Editing a minibinder against an Aeropyrum camini nucleotidyltransferase

An aspartate sits among the hydrophobic residues of a target strand, a spot of negative charge beside a helix rich in arginine. The target is a predicted nucleotidyltransferase from Aeropyrum camini, or possibly one domain of it. The binder has 71 residues, with two helices joined by a long acidic loop. All structures and binding outcomes here come from computation, not measurement.

Target sequence: MRDLMHSRGDLEKTVLRIIRQIVLEEAVKLGVEIDEIVLFGSRARGEAREDSDYDILVVVKGNVGRVERRILSTRIASRAARELLIPVDVIVTTVERWRKYSKTVGTVEEAAAGEGGSLVGNRPGDSGTLK

Starting binder: ESEKERLLYLFGKSVYKLIRQFFSDDDFDDDDDDDDDPPFSPEDIRILRRLLIKYLKELFRTFRWRIRAAA

Predicted structure:
Amino acid sequence: MRDLMHSRGDLEKTVLRIIRQIVLEEAVKLGVEIDEIVLFGSRARGEAREDSDYDILVVVKGNVGRVERRILSTRIASRAARELLIPVDVIVTTVERWRKYSKTVGTVEEAAAGEGGSLVGNRPGDSGTLK
Amino acid sequence: ESEKERLLYLFGKSVYKLIRQFFSDDDFDDDDDDDDDPPFSPEDIRILRRLLIKYLKELFRTFRWRIRAAA
């Protein structure tokens, strides 16, 4: 048995770090500013296995239209699949939608708010988790 | 062989998820709120589908390379 308690946490942390970097790089290419990156779904609930999906909510600043959000999510998901060989579900929302829908049953925003942990876990610089 | 089978599984799953992500908001609404999200125009749909095809081709090329390298 490998040291799964140690290596499982390290692997996931490494994957999440790479996903975060992909998100930031693709956002720069599109001129989109990132507010927060949230892990949700089975991995956020602690129910994940090694091959479980990563469910990622990307919160962007400003009035980013639906087309641009879909382009961004598609670019991130494609890179993650190619570079990590792991299926990643990426949904891009805005700060306004995040605040508006985080308590609205049936939305991705509500699911992420209720079960999510920030990908940075700890966004560099602070206290984004209090909002 | 085992690695080849794993790579094929991951490729298939990645393709499925990319396609599902693309169509879940277009044809089936899981979120048809019009407040902040105007509907896609036919031109938007055409652009997005072309991007989907482009990325599916890139995904195939990458996994084909990796599967051949593992064999």
């Amino acid at each position: 048995m490998r040291d799964l308690m140690h290596s499982r946490g390290d692997l996931e942390k490494t994957v999440l770090r790479i996903i975060r970097q992909i998100v930031l790089e693709e956002a720069v290419k599109l001129g989109v500013e990132i507010d927060e990156i949230v892990l949700f779904g089975s991995r956020a609930r602690g129910e994940a296995r090694e091959d479980s999906d990563y469910d990622i909510l990307v919160v962007v600043k400003g009035n980013v239209g639906r087309v641009e959000r879909r382009i961004l999510s598609t670019r991130i998901a494609s890179r993650a699949a190619r570079e990590l060989l792991i299926p990643v579900d990426v949904i891009v929302t805005t700060v306004e939608r995040w605040r508006k829908y985080s308590k609205t049953v049936g939305t991705v925003e509500e699911a992420a708010a209720g079960e999510g942990g920030s990908l940075v876990g700890n966004r560099p610089g602070d206290s984004g988790t209090l909002k | 062989e085992s690695e080849k089978e794993r790579l094929l599984y991951l490729f298939g799953k990645s393709v499925y998820k990319l396609i599902r992500q693309f169509f879940s908001d277009d044809d089936f609404d899981d979120d048809d709120d019009d407040d902040d999200d105007p509907p896609f125009s036919p031109e938007d749909i055409r652009i997005l589908r072309r991007l989907l095809i482009k990325y599916l081709k890139e995904l195939f090329r990458t996994f084909r390379w990796r599967i051949r390298a593992a064999a």

Each variant is built on the working design, the best binder so far, and compared with it. Edited positions always belong to the binder.

The first edit is K17R, in helix 1, where lysine forms salt bridges with target D53 and D89 and rests on P87. With K17R in place, the binder is predicted to fall far short of the working design. It has no reliable placement on the target. The charge is unchanged, so the broader tip of arginine may fit poorly between the aspartates.

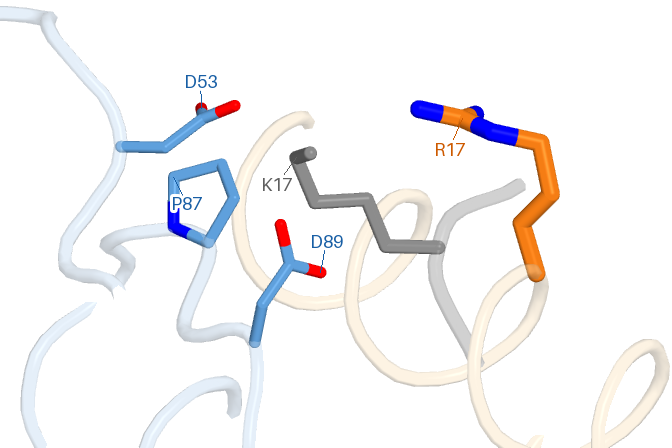
K17R overlaid on the earlier pose, with the old side chain gray, the new one orange, and target D53, P87 and D89 blue. Dashes in these pictures mark polar contacts in a single prediction; the text follows the consensus of the predictions, so the two can differ.

R66V replaces a helix 2 arginine that lies against target L85. Predicted binding after R66V is far weaker. The complex is too uncertain to read, but valine may be too short to reach L85, and its branched side chain is less suited to a helix.

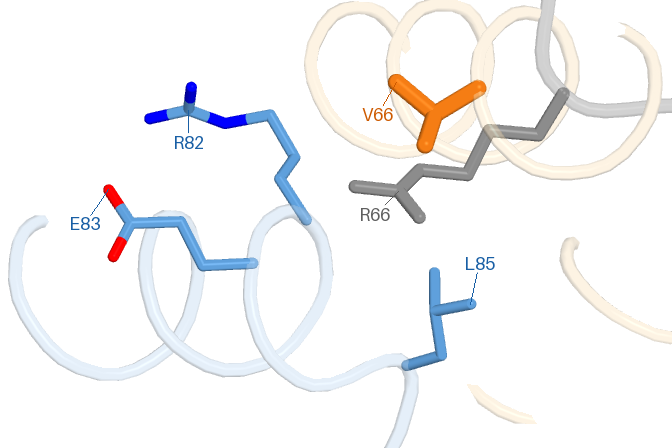
R66V on the earlier pose, with target R82, E83 and L85.

K17E, D35E, F40Y and Y55A come together. K17 pairs with the target aspartates, loop residue D35 has no lasting partner, F40 in the loop covers target R66, V67 and R70, and Y55 in helix 2 lies along target T74, R75 and S78. A quick computed pass on this set suggests it badly hurts binding. No dependable pose emerges. Placing an acid between two acids is a plausible cause, though it is not isolated.

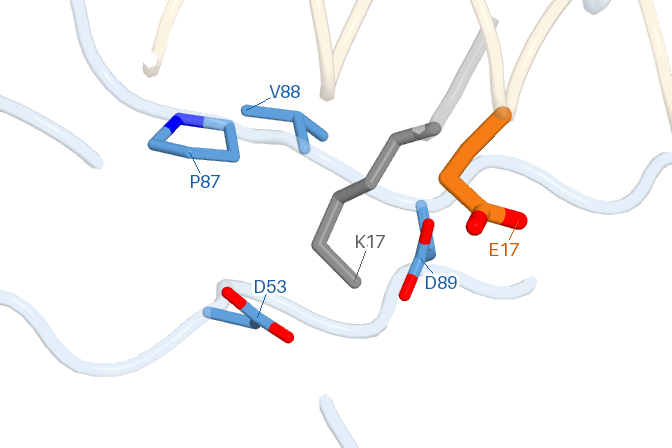
K17E on the earlier pose, with target D53, P87, V88 and D89.

D25E lengthens a loop aspartate that forms a salt bridge with target R70. As a result of D25E, predicted affinity is neither noticeably gained nor lost. Glutamate keeps the bridge and also leans on R70, so the loop seems to accommodate the extra length. The working design keeps D25.

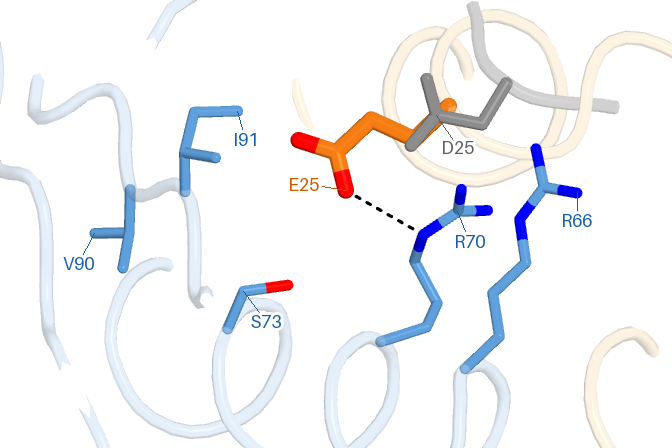
D25E with target R66, R70, S73, V90 and I91.

D25A removes the charge that pairs with target R70. It yields a binder expected to grip about as firmly as the working design. Alanine makes no lasting contact, suggesting that this bridge contributes little, perhaps because other loop acids compensate. D25 stays.

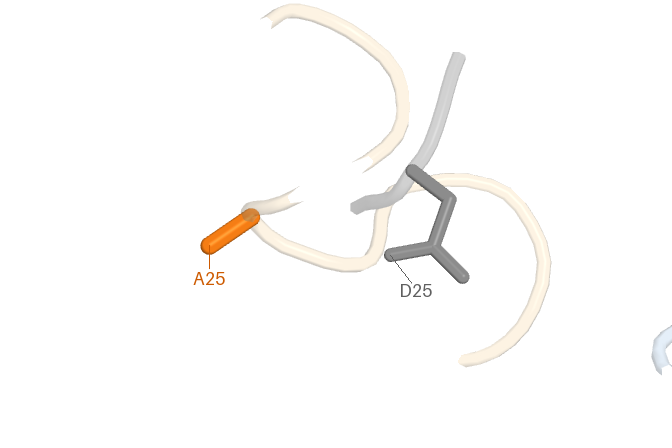
D25A, with the old binder overlaid on the new pose.

The next variant combines S14D, K17M, Q21L and R66K. In helix 1, S14 grazes target A81 and P87, K17 bridges the aspartates, and Q21 hydrogen-bonds to target S73 and the V90 backbone. Binder R66 meets target L85. With these edits in place, the binder is predicted to underperform by a wide margin. Its position is unresolved, and the loss of polar groups facing the strand is one possible reason.

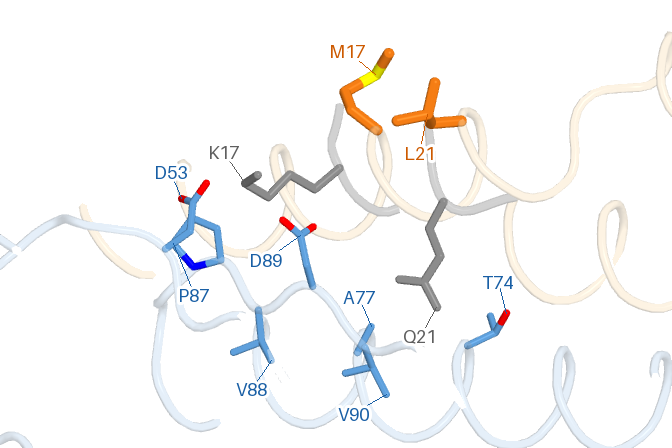
Q21L and K17M on the earlier pose, near target D53, T74, D89 and V90.

K13I, Q21H, D33S and F40N follow. K13 pairs with target D53 and touches P87, Q21 bonds to target S73 and V90, D33 bonds to target Y101, and F40 covers the patch around target V67. Modelled binding after these edits is much weaker. There is no trustworthy pose, and with contacts altered across the site, no single edit can be blamed.

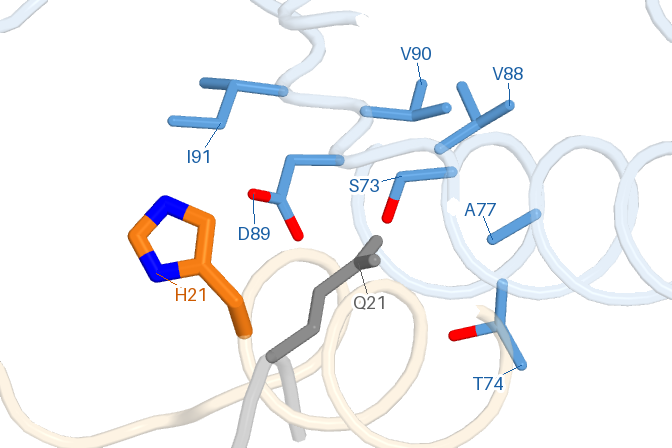
Q21H on the earlier pose, near target S73, D89 and V90.

D33L, D35F and D36R alter the loop, and T62G alters helix 2. D33 bonds to target Y101, D35 is unengaged, D36 brushes target K100, and T62 rests on target R82. On a quick pass, the prediction is a severe loss of binding. The binder finds no clear seat. A less acidic loop may suit this basic surface poorly, and glycine may loosen the helix.

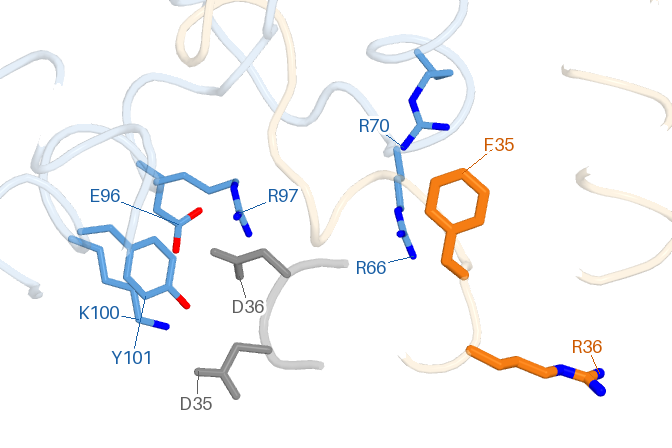
D36R and D35F on the earlier pose, near target R66, R97, K100 and Y101.

R20Y and Y55K replace a salt-bridge partner of target D89 and the ring that touches and hydrogen-bonds to target R75. As a result of the pair, much predicted affinity is lost. New contacts cannot be assigned. Tyrosine lacks the charge to pair with D89, and lysine could be repelled by R75, so either edit may contribute.

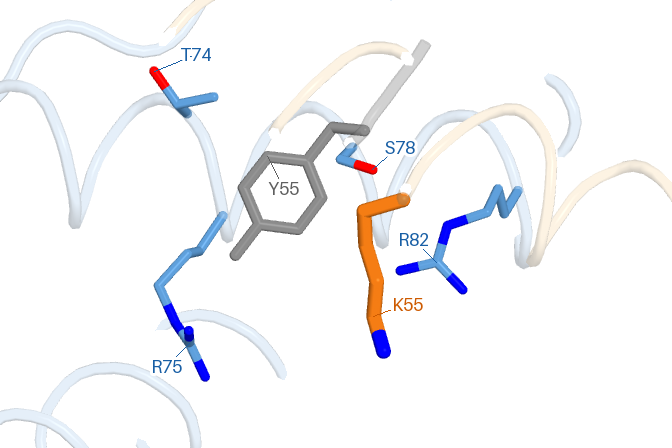
Y55K on the earlier pose, with target T74, R75, S78 and R82.

L59D changes a helix 2 leucine nestled against target A81 and R82. It yields a binder predicted to grip far less firmly, with no settled pose. Although an arginine is nearby, the likely cost is that of putting a charge against the nonpolar side chain of A81.

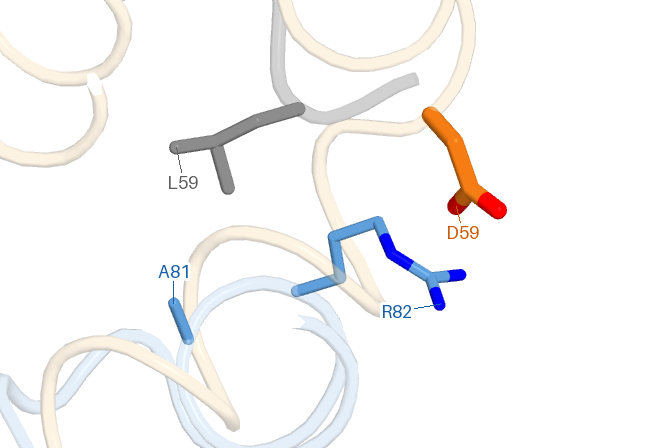
L59D on the earlier pose, with target A81 and R82.

L10F enlarges a helix 1 residue resting on target L85 and P87. With L10F in place, the modelled binder appears to underperform the working design. Its placement is uncertain, but the ring may be too bulky for this target loop.

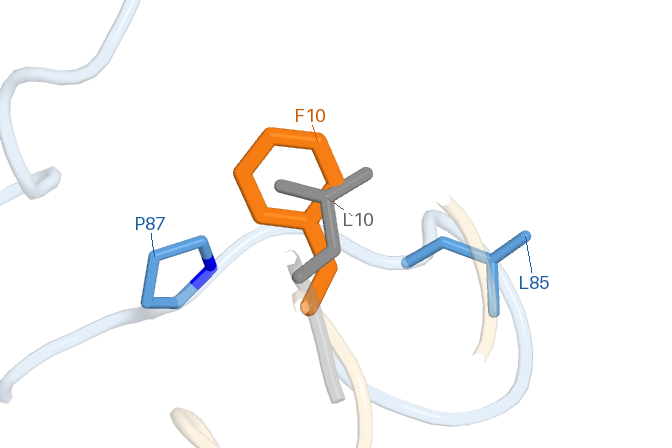
L10F with target L85 and P87.

Y55D replaces the tyrosine along target T74, R75 and S78. Predicted binding after Y55D is stronger. Aspartate still touches R75 and S78 and now forms a salt bridge with R75, while binder L10 picks up target I86. A small acid probably complements this basic helix better than the ring does. Y55D enters the working design.

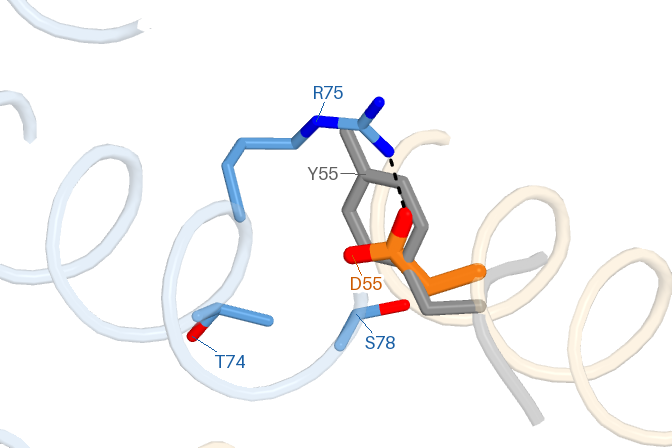
Y55D with target T74, R75 and S78.

F28E and D55L change a loop residue with no regular target contact and the new partner of target R75. A quick computed pass points to greatly impaired binding. No reliable complex is found. Leucine cannot keep the salt bridge, though F28E could also matter by changing the shape of the loop.

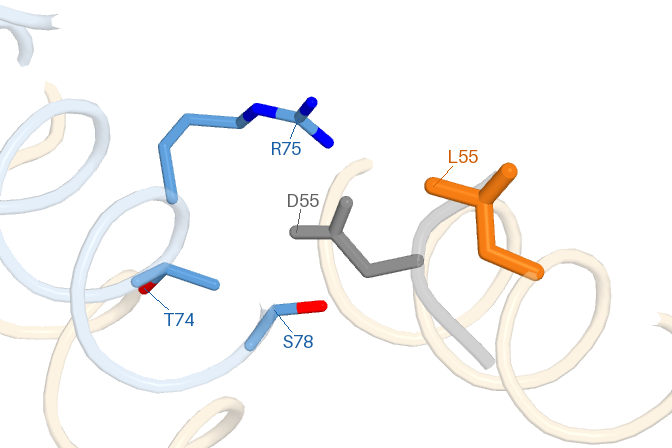
D55L on the earlier pose, with target T74, R75 and S78.

L10N puts an amide where leucine touches target L85, I86 and P87. As a result of L10N, predicted affinity is gained. Asparagine hydrogen-bonds to the L85 backbone while staying against I86 and P87, and satisfying that backbone probably explains the gain. Among other shifts, binder L18 meets target A77 and binder E58 loses its bridge to target R82. L10N is carried forward.

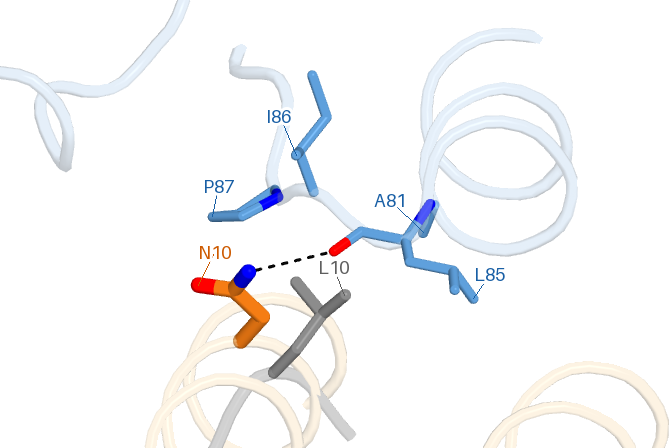
L10N with target A81, L85, I86 and P87.

F11Y, Q21N, D34Y and D44E are tried together. F11 and D34 have no persistent contacts, Q21 meets target R70, S73 and V90, and D44 in helix 2 touches target V67. The set yields a binder expected to grip more firmly. Y34 in the loop now lies against target Y101 and T107 and hydrogen-bonds to Y101 and E109. N21 keeps only its backbone bond to R70, E44 stays on V67, and Y11 remains unengaged. The new loop contacts may help, but their share is unknown. All four edits are kept.

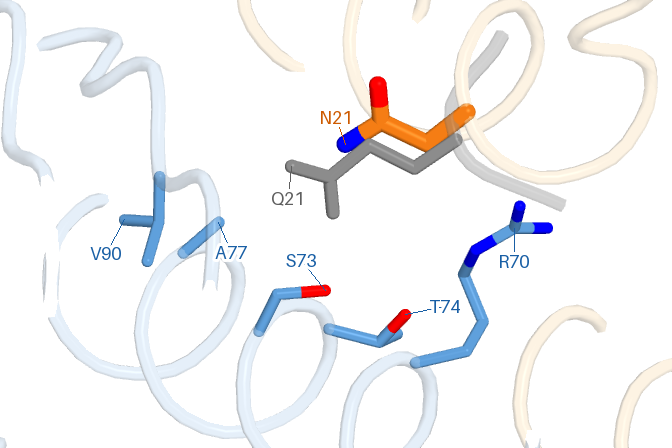
Q21N with target R70, S73, T74, A77 and V90.

Y34F, D55H, E58D and L59W come next. Y34 holds the patch around target Y101, D55 pairs with target R75, E58 again pairs with target R82, and L59 sits on target A81. With these in place, the binder is predicted to fall well below the working design. The pose is indeterminate. Lost polar contacts and crowding by tryptophan are both possible causes.

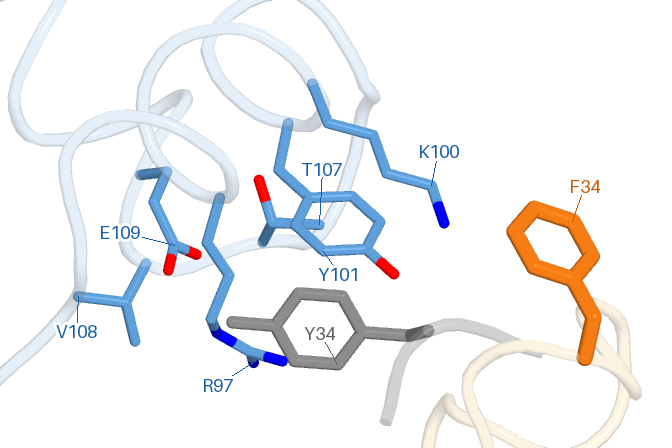
Y34F on the earlier pose, near target Y101, T107 and E109.

L18I and L51A change a leucine in each helix, the first against target A77 and S78, the second against target I71. Computed binding after the pair is stronger. I18 keeps the same partners, while A51 only skims I71. Binder S14 settles on target P87, and binder N21 trades target R70 for hydrogen bonds to D89 and the V90 backbone. Together the edits may let helix 1 sit better against the strand. Both join the working design.

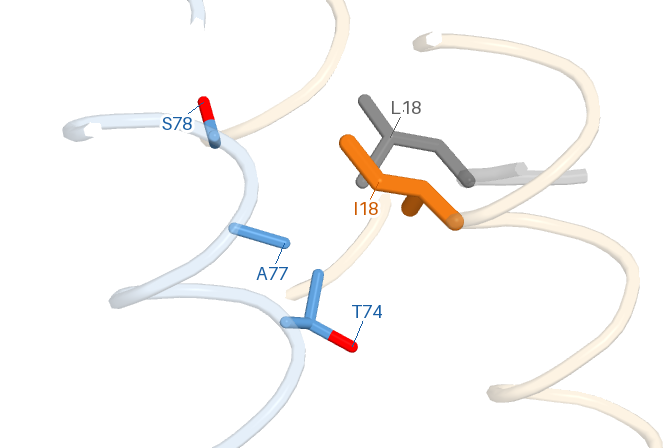
L18I with target T74, A77 and S78.

Another variant carries N10L, D27E, D33Y and F40W. N10 bonds to the target L85 backbone, D27 pairs with target R97, D33 engages target K100 and Y101, and F40 covers target R66, V67 and R70. On a quick pass, these edits seem to hurt predicted binding. L10 touches only L85, E27 has no steady partner, Y33 moves to target V105 and G106, and W40 loses R70. Binder N21 also lets go of the strand. The lost polar contacts probably outweigh gains such as a bridge from binder D37 to target R97.

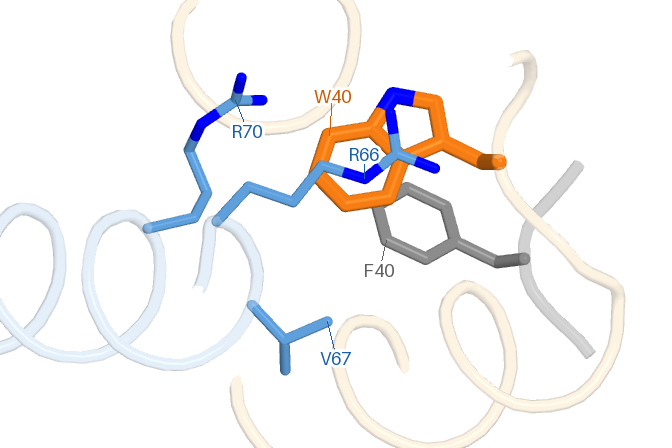
F40W with target R66, V67 and R70.

N21F and L59Q replace the amide bonded to target D89 and V90 and the leucine on target A81. As a result, predicted affinity drops sharply. The binder shifts, leaving F21 scarcely in reach of target R70 and Q59 against target S78 and R82, while binder S14 and K17 slip off target P87. Losing both the strand bonds and a nonpolar contact may unseat the helices, but the two effects are not separated.

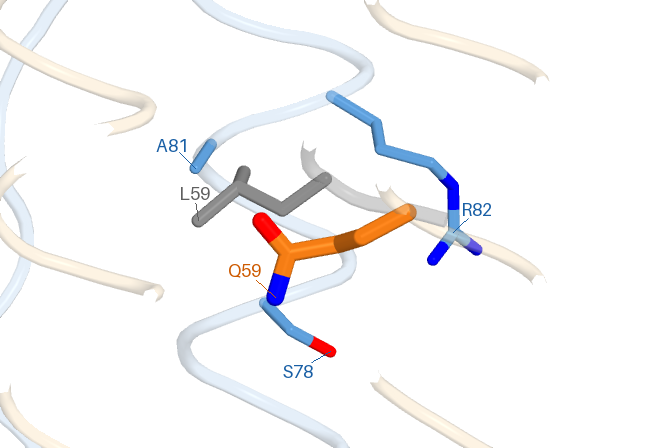
L59Q with target S78, A81 and R82.

The best design overall carries L10N, F11Y, L18I, Q21N, D34Y, D44E, L51A and Y55D. It is predicted to bind far better than the start, and its interface is modelled with confidence.

Final binder: ESEKERLLYNYGKSVYKIIRNFFSDDDFDDDDDYDDDPPFSPEEIRILRRALIKDLKELFRTFRWRIRAAA

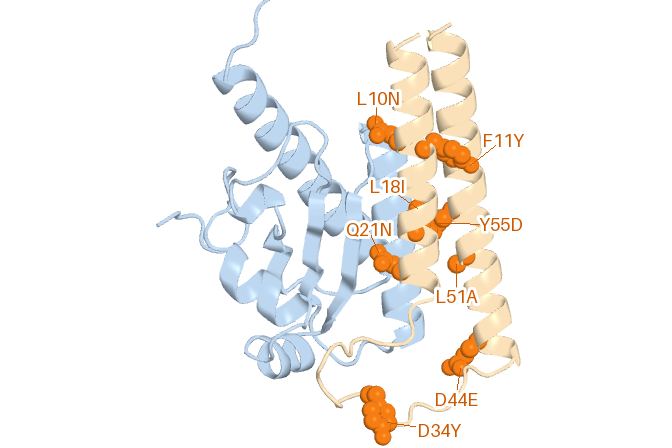
The final complex, with the target pale blue, the binder pale orange, and side chains that differ from the start as orange spheres.

On helix 1, the predictions favor positive charge facing target D53 and D89, supplied by binder K13, K17 and R20. Position 17 appears to need lysine, since even arginine fares much worse. Small amides suit the accessible target backbone, with binder N10 at L85 and binder N21 at V90, although only L10N is tested alone. Binder I18 adds nonpolar contact with target A77 and S78.

On helix 2, they favor aspartate at 55 and leucine at 59, with binder E58 and T62 at target R82 and binder F63 and R66 at target L85. In the final model, D55 touches target T74 and S78 without its earlier bridge to R75, so its small size may matter along with its charge. The favored loop stays acidic toward target R66, R70, R97 and K100 and keeps F40 over target V67. Binder position 25 tolerates glutamate or alanine, and the contacts of binder Y34 do not persist in the final model.

The single edits argue against arginine at binder position 17, phenylalanine at 10, aspartate at 59 and valine at 66. With less certainty, the combined edits argue against bulky or nonpolar residues at 21, a positive charge at 55, and removing several loop acids at once.